# Editing a minibinder against transcription elongation factor NusA

The binder covers a surface built mainly from β-strands on NusA from Syntrophorhabdaceae, where a patch of aliphatic and aromatic side chains lies alongside a lysine and a glutamate. The target sequence may represent a single domain of the protein, and the binder is a helical miniprotein of 69 residues.

Target sequence: MVLSLKVGYLVPGVVVKSMPDHDSHLILISGTELLAFLPKKYANRSYKAGQNLVACVFMLEKGKIILSQRSHHYYIRIAERAFAVPIEEEKIRIKRAVSVQGAGFAKMAVEGLDGVDPVKECLPYLPAMKAYTDDTVTLVGYSRDMKEYVRNALAPAPQDKIRKVIVSSTLREAIVGVDPAYYGLFVGKGGANVATAAKLLDITIRVKKSEETVL

Starting design: QEIDYEALARVLVVALRPAGQDEAQRQEVLDLVGKLIDKGKFPKTIDLPDFSSLNFEELISELRKIADD

All structures and outcomes are computed rather than measured, with each effect judged by comparing predicted interfaces.

In the starting design, Y5, L8, A9, L12 and V13 of binder helix 1 lie across target V16, L26, E33, L35 and F37. From helix 2, I37 and D38 meet target K17, while R26 and Q27 form hydrogen bonds around target A49 and G50. Below, residues belong to the binder unless marked as the target's.

## Helix 1 and the strand surface

Trial 1 combines E2P, E6S, R10K and Q25R. Of the original residues, only R10 reaches the target, grazing its E33. The set is predicted to be beneficial and is carried forward. K10 keeps the marginal contact and R26 loses a hydrogen bond to target N52, so the contacts do not explain the gain.

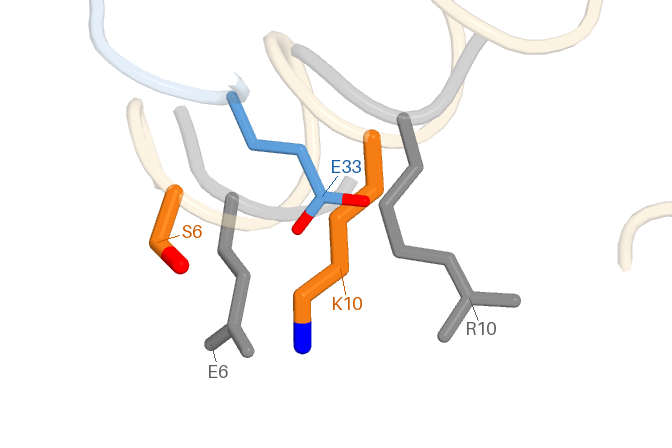
R10K and E6S near target E33, with old side chains in gray, new ones in orange and target residues in blue. In every panel, a dashed line is a polar contact in that particular model; only those that persist from model to model count as bonds in the text.

Trial 2 makes Y5F and L12M. Y5 rests against target L26, L35 and F37, and L12 against target V16. Predicted binding is far weaker than for the best design so far, and both edits are dropped. The variant cannot be placed reliably on the target. Both positions remain hydrophobic, so the missing hydroxyl or the different shape of methionine may matter.

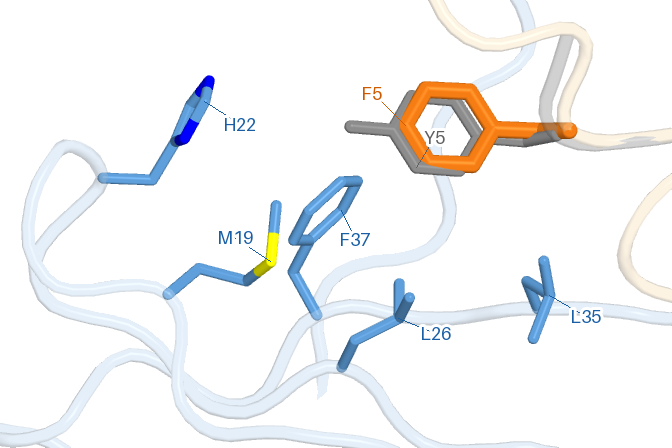
Y5F among target M19, H22, L26, L35 and F37.

Trial 3, A9G, removes a methyl group that sits against target E33 and L35. Predicted binding is improved, and the edit is kept. G9 only skims target L28, E33 and L35, but K10 now packs against target E33 and L12 gains target L35. Although glycine usually destabilizes a helix, here it may let the helix settle closer to the strands.

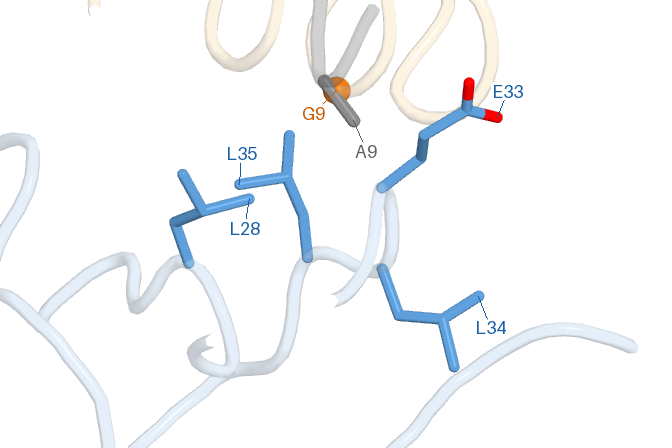
A9G beside target L28, E33, L34 and L35.

Trial 4 pairs K10R with L12E, altering the residues that contact target E33 and target V16 and L35, respectively. The pair is predicted to be strongly deleterious and is discarded. No dependable binding mode emerges. A carboxylate on a nonpolar patch is the likelier cause, since the starting design accommodates R10.

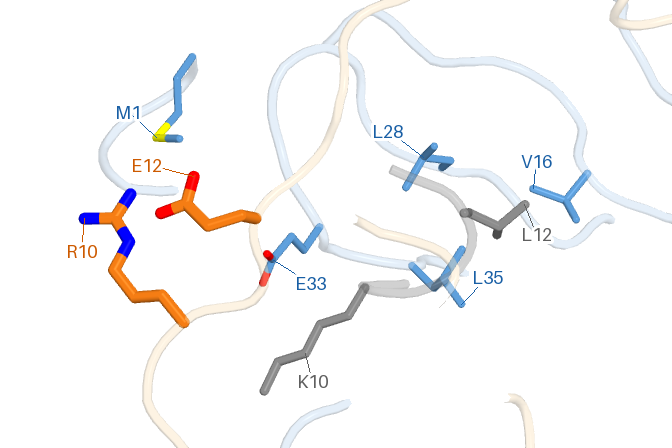
L12E and K10R, laid onto the earlier design's pose, near target V16, L28, E33 and L35.

Trial 5 introduces G9Q, K10R and I37V. G9 lies close over the strands, K10 meets target E33, and I37 on helix 2 leans on target K17 and M19. Predicted binding is greatly reduced, and none of the edits is retained. The binder's placement becomes uncertain. Glutamine may crowd a site where glycine is favored over alanine, though the shorter valine could also weaken packing.

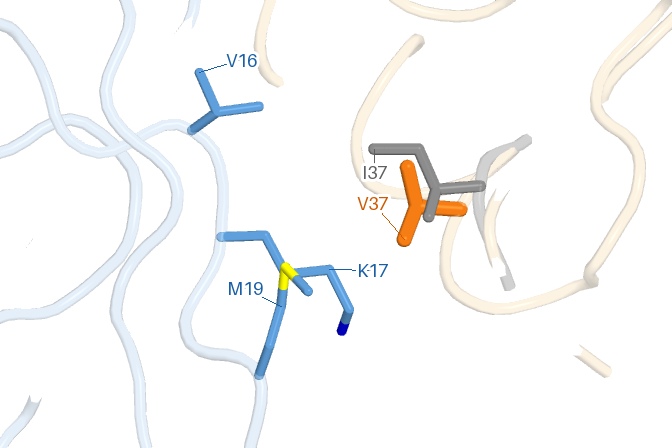
I37V beside target V16, K17 and M19.

## The end of helix 1 and the lysine edge

Trial 6 makes L16R and P18A late in helix 1, where L16 brushes target L28 and P18 has no persistent partner. Predicted binding is stronger, and this becomes the best design so far. R16 lightly touches target V14 and L28, while L12 loses target L35. Replacing proline may regularize the helix, and arginine may suit a partly exposed position, but their contributions are not separated.

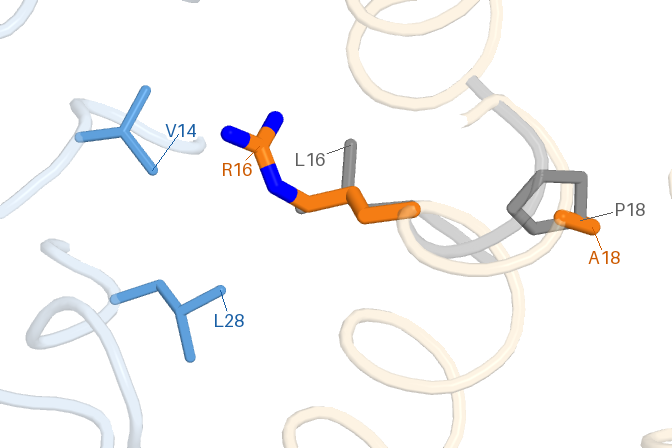
L16R and P18A with target V14 and L28.

In trial 7, D38G replaces the helix 2 aspartate that forms a salt bridge with target K17. The edit is predicted to be deleterious and is not kept. G38 hardly reaches the lysine. Loss of the charge pair is the probable reason, perhaps compounded by a more flexible helix.

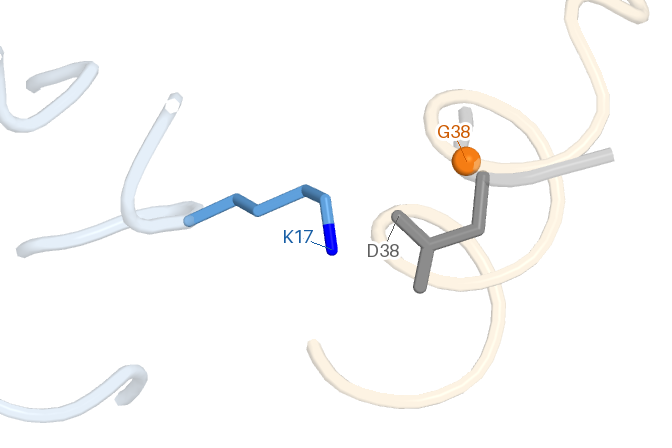
D38G next to target K17.

## The hydrophobic patch and the outer faces

Trial 8 combines Y5M, L8H and L30V. Y5 covers target L26, L35 and F37, L8 adjoins target L35, and L30 on helix 2 contacts target V16. Predicted binding is much weaker, so the set is rejected. The bound arrangement is no longer well defined. Losing an aromatic ring, adding polarity and shortening a leucine could each erode the nonpolar interface.

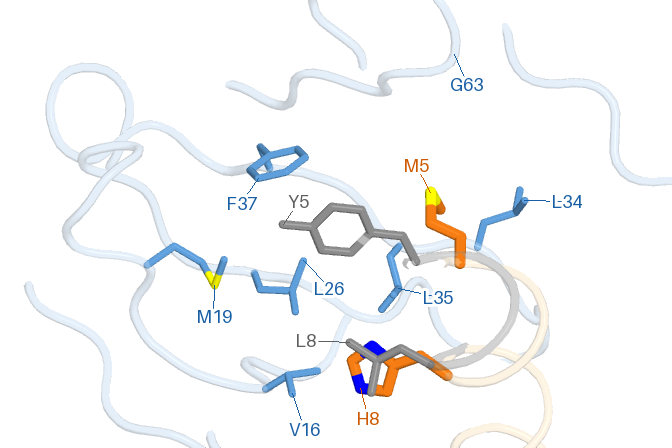
Y5M and L8H with target V16, M19, L26, L35 and F37.

Trial 9 applies L12I to the leucine facing target V16. Predicted binding is essentially unchanged, and leucine stays. I12 holds the same contact, and V13 picks up target L28. An isomer of similar size and hydrophobicity apparently fills the site equally well.

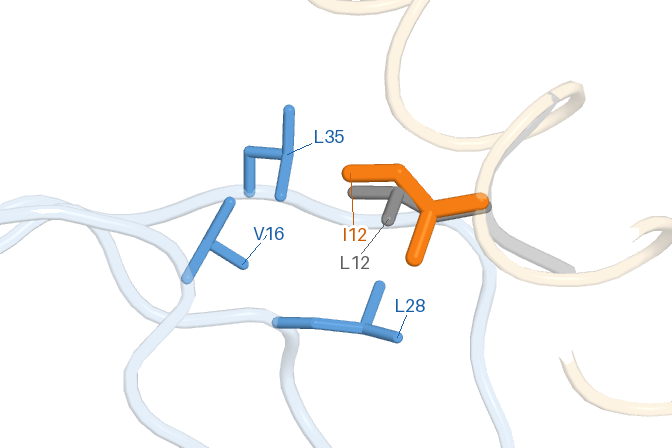
L12I beside target V16, L28 and L35.

Trial 10 places A7L, K35E and D50A in helices 1, 2 and 3, at positions without lasting target contact. Together they are predicted to be beneficial, and all three join the best design so far. The new residues also stay clear of the target, leaving the gain unexplained by contacts. Altered helix stability or surface charge is a possibility.

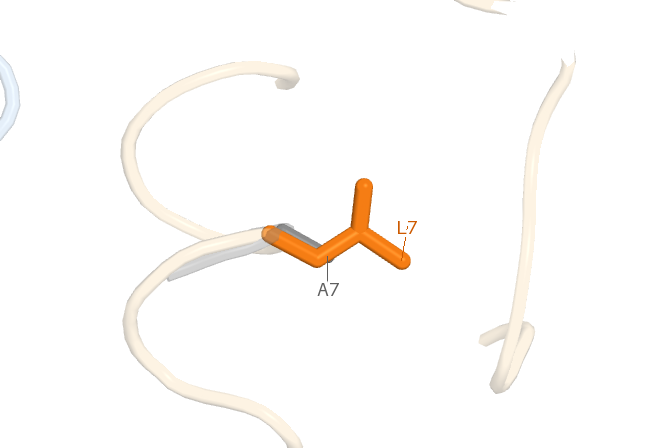
A7L, with no target residue close enough to be drawn.

## Both helices around target K17 and M19

Trial 11 makes L8K, R16Q, G34F and D38E. L8 packs against target L35, R16 grazes target V14 and L28, and G34 just reaches target K17, the salt-bridge partner of D38. Predicted binding is sharply reduced, and the edits are set aside. The variant has no reliable placement. Lysine brings charge to a nonpolar contact and phenylalanine adds bulk where space may be tight, but no single edit can be blamed.

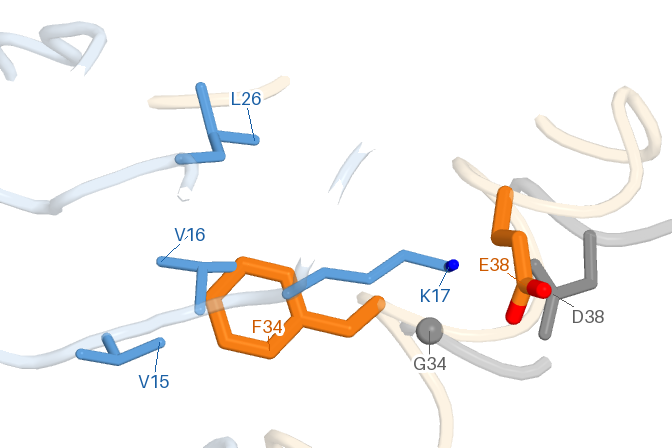
G34F and D38E, laid onto the earlier design's pose, with target V15, V16, K17 and L26.

Trial 12 pairs I3F, at a loop residue that brushes target M19, with I37D, at the isoleucine resting on target K17 and M19. The combination is predicted to be highly deleterious and is not adopted. Yet new contacts appear: F3 meets target H22, D37 forms a salt bridge with target K17, Y5 gains target M19 and L12 gains target L28. Position 37 loses target M19, however. Partly burying a carboxylate next to D38 may cost more than the salt bridge returns, although I3F could share responsibility.

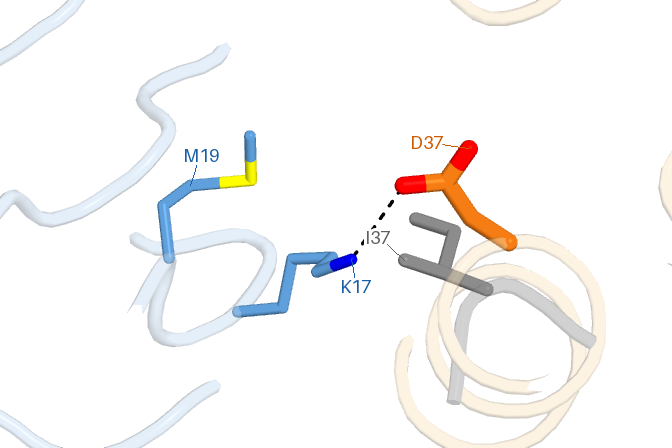
I37D with target K17 and M19.

## The target V16 site and the binder's periphery

Trial 13 joins L12I, over target V16, to Q21D and K44D, in loops that do not engage the target. The effect is predicted to be neutral, and the best design so far stands. I12 keeps target V16, V13 adds target L28, and neither aspartate finds a target partner, which probably explains why the added charge matters little.

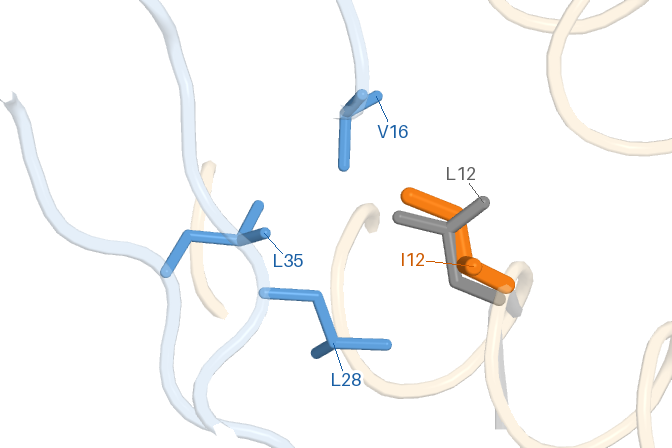
L12I near target V16, L28 and L35.

Trial 14 makes Q21D alone, at a glutamine with no regular target contact. It leaves predicted binding about the same and is not carried forward. D21 likewise stays off the interface, so this loop position seems to accept either an amide or an acid.

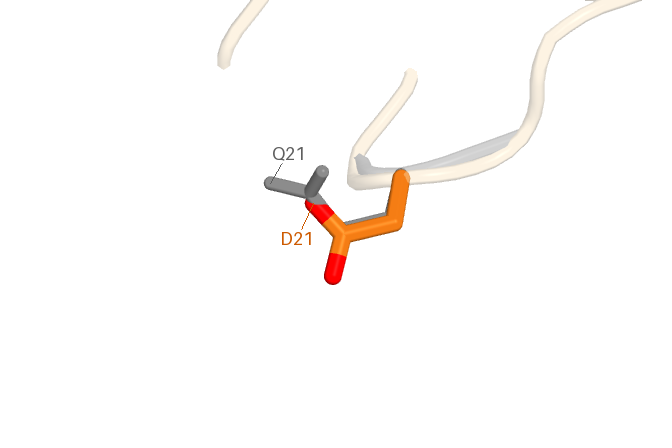
Q21D, with no target residue near enough to be shown.

Trial 15 returns to L12I alone, at the contact with target V16, now with the trial 10 edits present. Again the edit is predicted to be neutral, and L12 remains. I12 retains target V16 and V13 reaches target L28, suggesting that an additional contact need not add predicted strength.

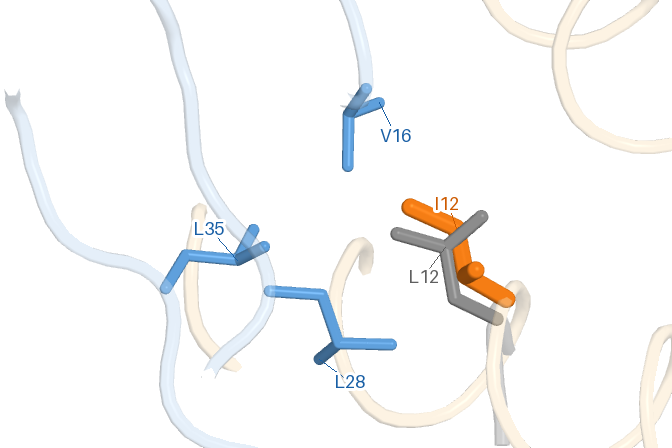
L12I facing target V16, L28 and L35.

Trial 16 combines K10R, L12I, L32V and P49E. K10 lies against target E33 and L12 against target V16, whereas L32 and P49 lack stable target contacts. Predicted binding is effectively unchanged, and the set is not kept. R10 and I12 preserve those contacts, V13 adds target L28, and V32 and E49 remain uninvolved. The interface edits are conservative, which likely accounts for their tolerance.

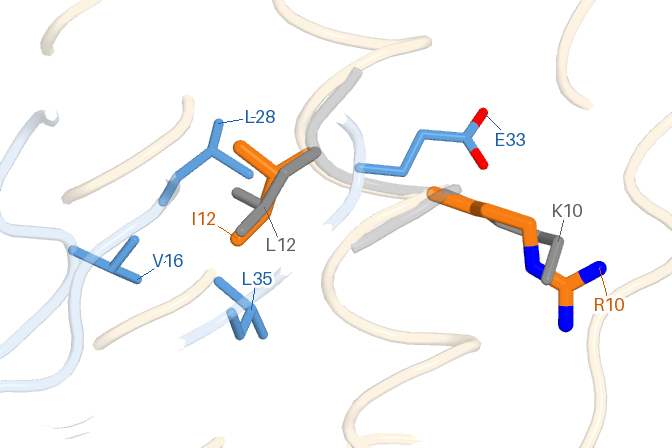
L12I and K10R with target V16, L28, E33 and L35.

## The interface as a whole

The overall best design comes from trial 10 and carries E2P, E6S, A7L, A9G, R10K, L16R, P18A, Q25R, K35E and D50A. Its interface is modelled with confidence, and its predicted binding is far stronger than that of the starting design.

Final design: QPIDYSLLGKVLVVARRAAGQDEARRQEVLDLVGELIDKGKFPKTIDLPAFSSLNFEELISELRKIADD

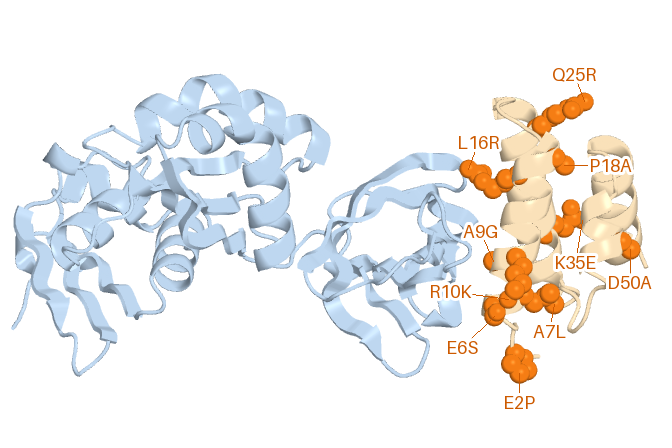
The final complex, with the target in pale blue, the binder in pale orange and side chains that differ from the start as orange spheres.

The predictions favor a binder that covers target V16, L26, L35 and F37 with well-fitted hydrophobic side chains: tyrosine at position 5, leucine at 8 and 30, and leucine or isoleucine at 12. They prefer glycine at 9, the only gain traced to a single edit, and accept lysine or arginine at 10, which meets target E33 together with V13. On helix 2, the favored design sets I37 against target K17 and M19, pairs D38 with that lysine, and keeps the hydrogen bond from Q27 to the backbone of target A49.

The predictions disfavor removing the acid at 38. On the less direct evidence of combined edits, they also argue against replacing Y5, placing polar or charged residues at 8, 12 or 37, using methionine at 12, shortening L30 or I37, and adding bulk at 9 or 34.